# Mutations in a minibinder against Immunity protein 53

The target is Immunity protein 53, from Bacteroidota.

Target sequence: MNWIIRDTKKLYCHTDLNNLLNSWIDISKFEWVLSDLDVINFTKKKLPIDFNKSFSVITSDDFKKIIETDIQIVWGVISTINKSENPKIDKFNSPFVEGNDNVWINDNFQIENAIFEITAWDSSYTIIKFKDSELSKKFKLYFDEAIELDKYKF

Starting binder sequence: GASPEQSERFMRIGWAGNVRRAFRKHGLPDDLPEETVERIVSAKAAIFAADPDKPGGSDAYIAIYRALRQ

Every structure here is a computed model, and every binding outcome is a prediction, not a measurement.

## Round 1: S7R

Binder S7 sits in helix 1 of the starting design, our first reference, which cannot be placed reliably on the target. Would S7R hurt the binder's grip?

Prediction: No, it would greatly improve it. R7 forms a salt bridge with target D7 and lies against D7, T8, K9 and Y12. Its length and positive charge probably anchor the helix to this target loop. The S7R variant becomes the reference.

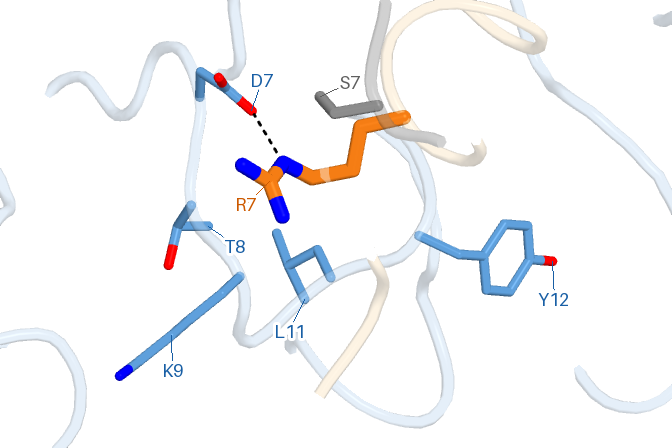
S7R beside target D7, T8, K9, L11 and Y12, with the old side chain in gray, the new one in orange and target residues in blue. Each close-up shows one of several predicted models, with close polar atoms joined by dashes; only those that persist from model to model count as bonds in the text.

## Round 2: F48Q

In helix 2, binder F48 rests against target S124 and Y125. Would the F48Q variant outcompete the reference for the target?

Prediction: No, plausibly it would lose by a wide margin. Q48 hydrogen-bonds to target S124, but the packing is gone. One polar contact seems a poor replacement for an aromatic ring covering this strand. F48 stays.

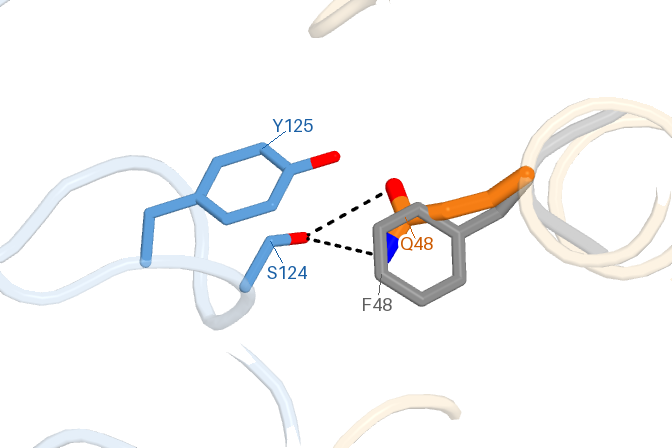
F48Q with target S124 and Y125.

## Round 3: R21V

Binder R21, in helix 1, forms salt bridges with target D38 and E98 and leans on W75. Were the binder to carry R21V, how would it fare relative to the reference?

Prediction: Likely far worse. V21 only grazes target D38, and binder F10 loses its packing against target F42. A short, neutral side chain cannot bridge the two acids, which probably explains much of the loss. R21 is kept.

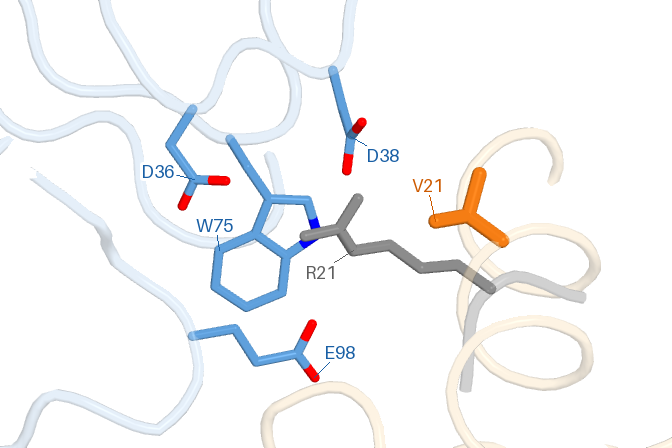
R21V with target D36, D38, W75 and E98.

## Round 4: R7E

In helix 1, binder R7 pairs with target D7 and contacts T8, K9 and Y12. Should R7E be considered a downgrade from the reference?

Prediction: Yes, a severe one. As with serine here, the binder has no dependable placement on the target. Glutamate presumably repels target D7, and neither it nor serine can supply arginine's salt bridge. R7 remains.

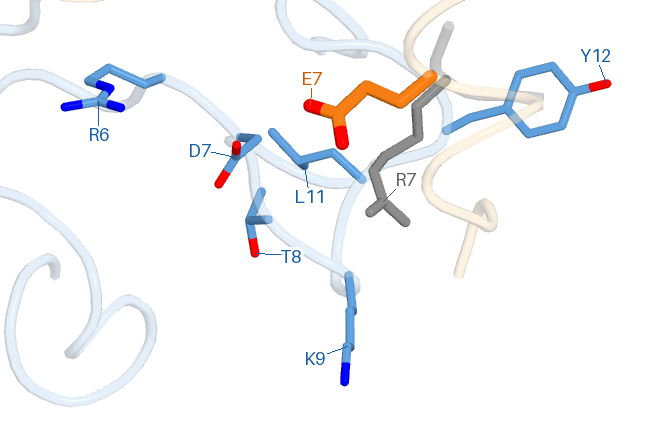
R7E with target R6, D7, T8, K9, L11 and Y12.

## Round 5: G57Y

Binder G57 lies in a loop, in faint contact with target W121. Is the G57Y variant a weaker or stronger partner for the target?

Prediction: Weaker, it appears. Y57 merely brushes target D101 and W121. Elsewhere, binder F10 gains packing against target Q72, and binder M11 and W15 gain hydrogen bonds to target S123, while binder P52 loses its packing against target R6. The loop may need glycine's flexibility more than it needs added bulk. G57 stays.

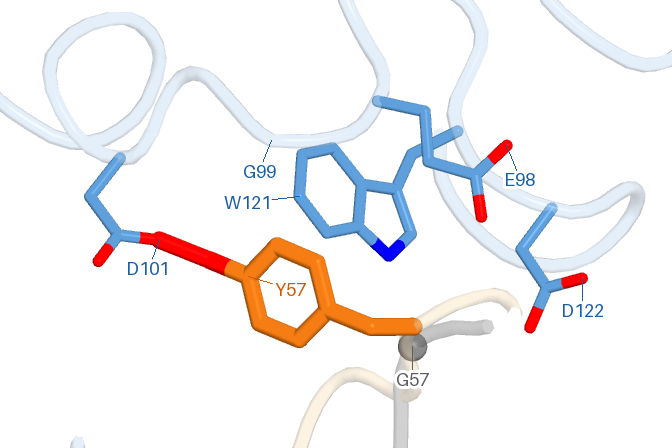
G57Y with target E98, G99, D101, W121 and D122.

## Round 6: K54G

Binder K54, also in the loop, skims target Y125 and F154. Is K54G a gain-of-affinity mutation?

Prediction: No, it reduces the expected affinity. G54 skims the same two residues, so the contacts do not explain the loss. Glycine here might leave the loop too mobile. K54 is retained.

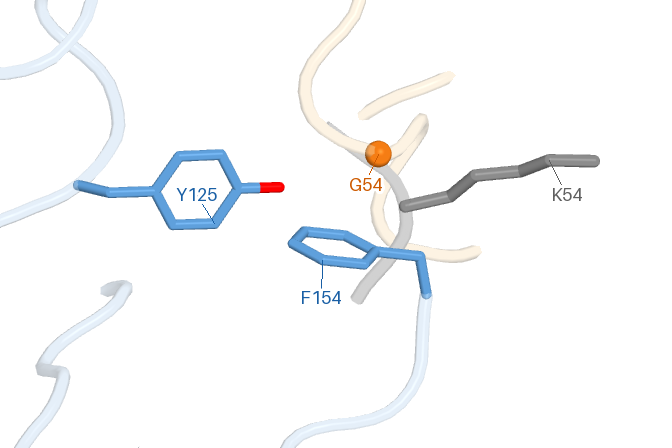
K54G with target Y125 and F154.

## Round 7: D53S

Binder loop residue D53 makes only glancing contact with target Y125, Y152, K153 and F154. Would D53S hurt the binder's grip on the target?

Prediction: Yes, it would weaken binding. S53 retains light contact with just Y125 and F154 of the target. The lost contacts are marginal and offer no clear explanation. The reference is unchanged.

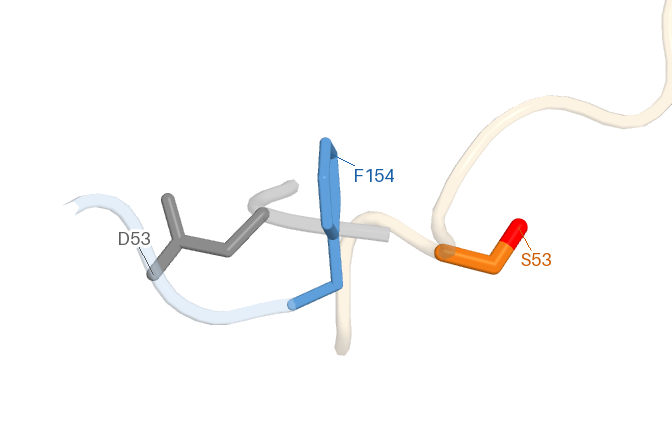
D53S near target F154, with the old binder laid onto the new pose.

## Round 8: D53P

The reference still has D53 in its loop, at the fringe of target Y125, Y152, K153 and F154. Would the D53P variant outcompete it?

Prediction: Plausibly not; they look evenly matched. P53 grazes only target F154. Since proline gives up the charge and most of the contacts at no apparent cost, neither loss is likely to account for serine's result. The mutation is not carried forward.

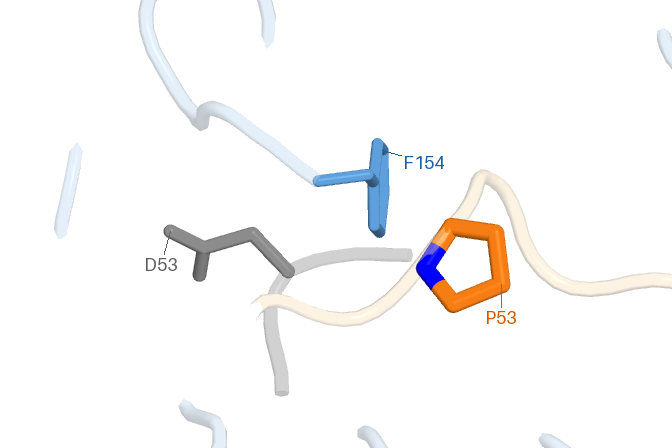
D53P near target F154, with the old binder overlaid on the new pose.

## Round 9: D53G

This mutation removes the side chain of binder D53, with its same faint contacts. Were the binder to carry D53G, how would it fare against the target?

Prediction: Likely on par with the reference. G53 has no lasting target contact, and binder P52 stops packing against target R6. However, binder D51 now packs and forms a salt bridge with target R6 and hydrogen-bonds to Y125, which may compensate. D53 stays.

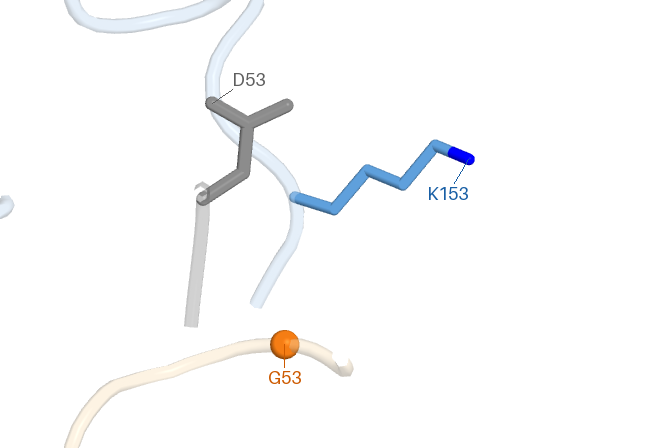
D53G near target K153, with the old binder superimposed on the new pose.

## Round 10: F10M

Binder F10, in helix 1, nestles against target Y12, C13 and F42 and has a backbone hydrogen bond with Q72. Should F10M count as a downgrade?

Prediction: No, essentially a lateral move. M10 preserves these contacts and adds packing against target Q72. The patch appears to accept a large hydrophobic side chain with or without a ring. The reference keeps F10.

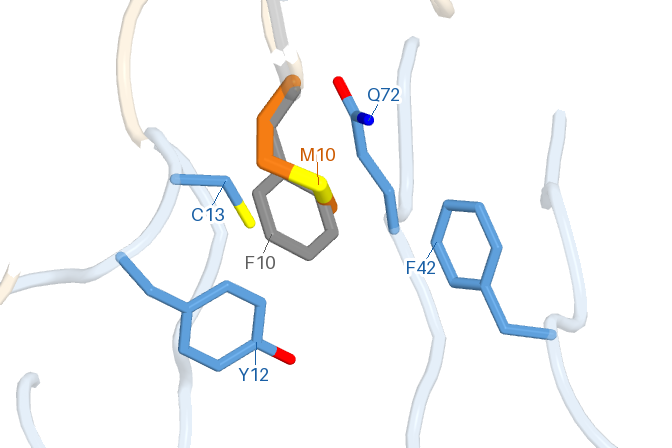
F10M with target Y12, C13, F42 and Q72.

## Round 11: G17H

Binder G17 sits in helix 1 and makes no persistent contact with the target. Is the G17H variant a weaker or stronger partner?

Prediction: Stronger, it appears. H17 hydrogen-bonds to target D38 and fits against the strand residues D38, I40 and V74. Its ring probably fills space that glycine leaves empty, suiting a surface that is partly acidic and partly hydrophobic. Replacing glycine may also steady the helix. G17H joins S7R in the reference.

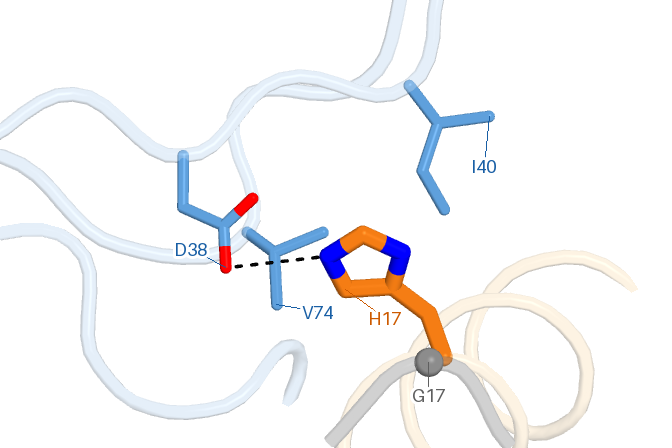
G17H with target D38, I40 and V74.

## Round 12: F10Y

In helix 1 of the new reference, F10 still meets target Y12, C13 and F42, with its backbone hydrogen bond to Q72. Is F10Y a gain-of-affinity mutation?

Prediction: No, modeled affinity is about the same. Y10 keeps those contacts and adds a hydrogen bond to target D70. That bond may only repay the cost of taking the hydroxyl away from water. F10 remains.

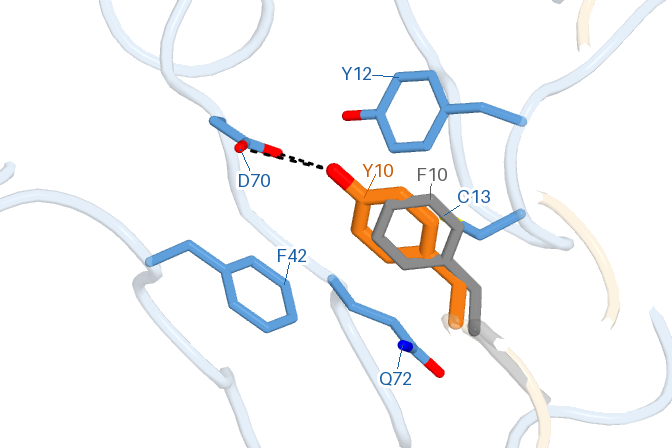
F10Y with target Y12, C13, F42, D70 and Q72.

## Round 13: N18S

Binder N18, in helix 1, hydrogen-bonds to target W75 and D122 and presses against W75. Would N18S hurt the binder's grip?

Prediction: No, it would improve it. S18 keeps both hydrogen bonds without the packing. Binder F10 gains packing against target Q72, and binder D53 a hydrogen bond to target Y152, while binder K44 loses its salt bridge with target D122. The smaller side chain may let the binder settle into a better fit. N18S is added to the reference.

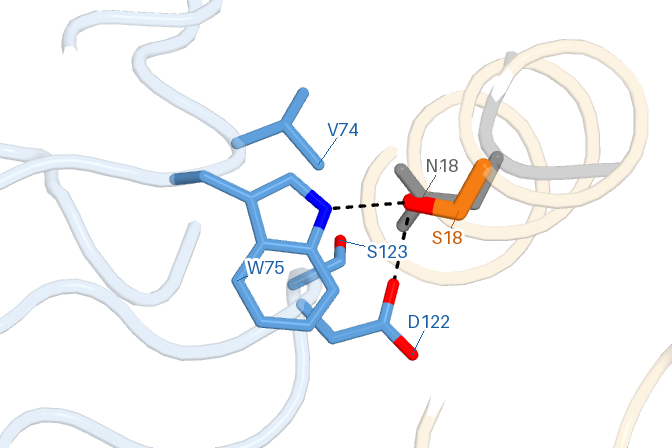
N18S with target V74, W75, D122 and S123.

## Round 14: K44S

Binder K44, in helix 2, now only just reaches target D122. Would the K44S variant outcompete the reference?

Prediction: No, plausibly it would lose. S44 has no stable target contact, although binder P52 gains a backbone hydrogen bond with target Y152. Lysine may be attracted to target D122 even without a close salt bridge. K44 is kept.

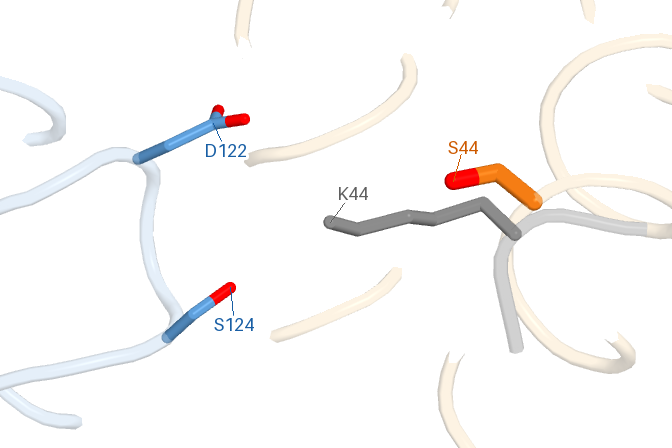
K44S with target D122 and S124.

## Round 15: S58Y

Binder S58, in helix 3, holds target E98 through both backbone and side-chain hydrogen bonds. Were the binder to carry S58Y, how would it fare?

Prediction: Likely worse than the reference. Y58 keeps the backbone bond and lies against target W75 and E98, and binder R21 gains packing against target D38. The extra packing apparently cannot replace the bond made by serine's hydroxyl. S58 stays.

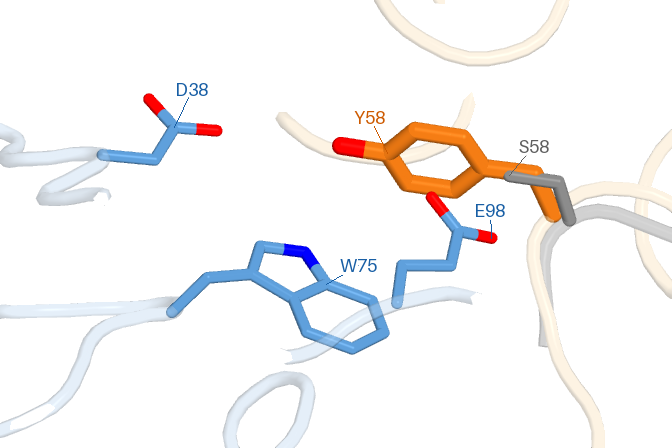
S58Y with target D38, W75 and E98.

## Round 16: S58D

Here aspartate replaces binder S58, the helix 3 hydrogen-bond partner of target E98. Should S58D be considered a downgrade?

Prediction: Yes, a downgrade. D58 sits against target E98 with neither hydrogen bond, bringing two negative charges together. Binder R21 again gains packing against target D38, but repulsion and the missing bonds probably outweigh it. S58 is retained.

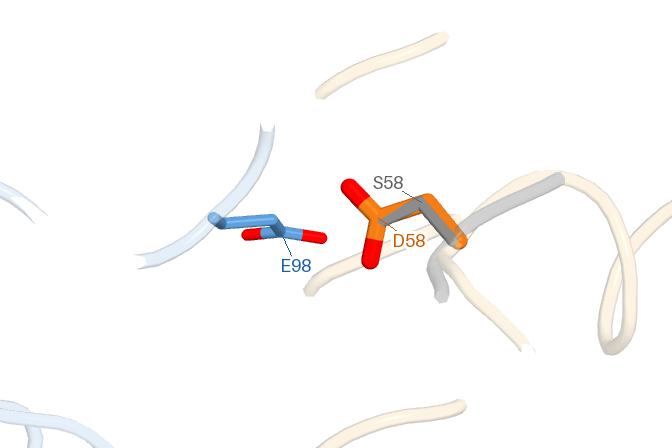
S58D with target E98.

## Round 17: D53G

In the current reference, loop residue D53 forms a salt bridge with target R6 and both hydrogen-bonds to and rests on Y152. In this setting, is the D53G variant a weaker or stronger partner?

Prediction: Apparently neither. G53 only brushes target F154. Binder R7 loses its packing against target D7, and binder P52 its backbone hydrogen bond with target Y125. In exchange, binder M11 meets target H14, binder K44 regains its salt bridge with target D122, and binder F48 gains a backbone hydrogen bond with target R6. These shifts seem to cancel out, and the reference stands.

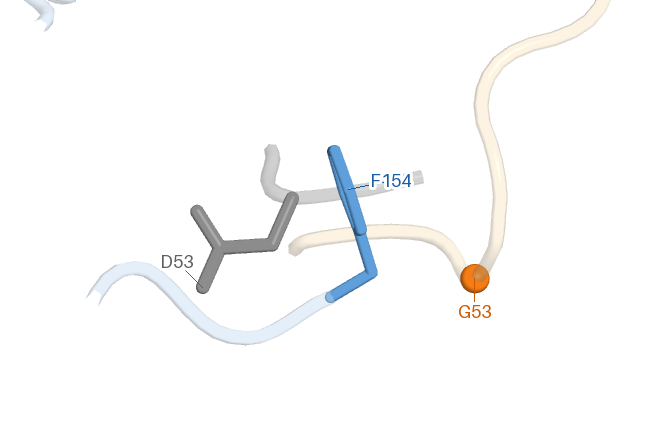
D53G near target F154, with the old binder laid onto the new pose.

## The design with S7R, G17H and N18S

The best design overall carries S7R, G17H and N18S. It is predicted to bind far better than the starting design, and its interface is modeled with confidence.

Final binder sequence: GASPEQRERFMRIGWAHSVRRAFRKHGLPDDLPEETVERIVSAKAAIFAADPDKPGGSDAYIAIYRALRQ

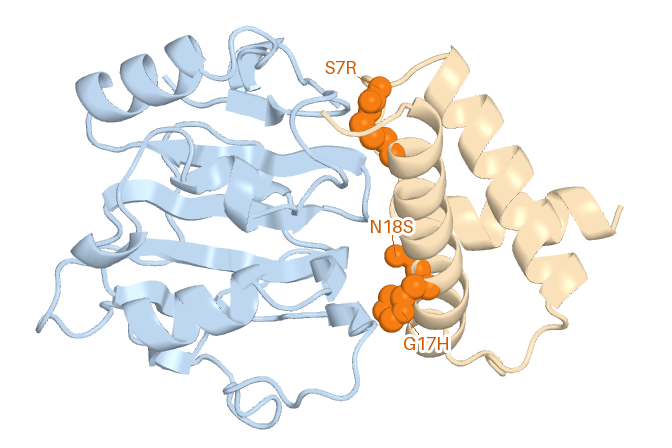
The whole final complex, with the target in pale blue, the binder in pale orange and the side chains that differ from the start as orange spheres.

## What this target wants from a binder

The predictions favor an interface built largely on binder helix 1, with arginine at position 7 to pair with target D7 and at position 21 to bridge target D38 and E98. Between them, they favor histidine at 17 against target D38, I40 and V74, and a small hydrogen-bonding serine at 18 for target W75 and D122. At binder position 10, phenylalanine, methionine and tyrosine cover target Y12, C13 and F42 about equally well.

Beyond that helix, the models favor an aromatic ring at binder position 48 over target S124 and Y125, lysine at 44 near target D122, and serine at 58 to bond with target E98. Binder W15 and Y61 also hydrogen-bond to target D122, and binder P55 lies among target W104, W121, Y125 and F154, though no mutation tests their importance.

The largest predicted losses come from reversing the charge at binder position 7, putting valine at 21, or trading the ring at 48 for glutamine. The predictions also argue against serine at 44, tyrosine or aspartate at 58, and the loop mutations K54G and G57Y, even though those two loop positions hardly contact the target. Binder position 53 tolerates aspartate, proline or glycine, but serine is disfavored there.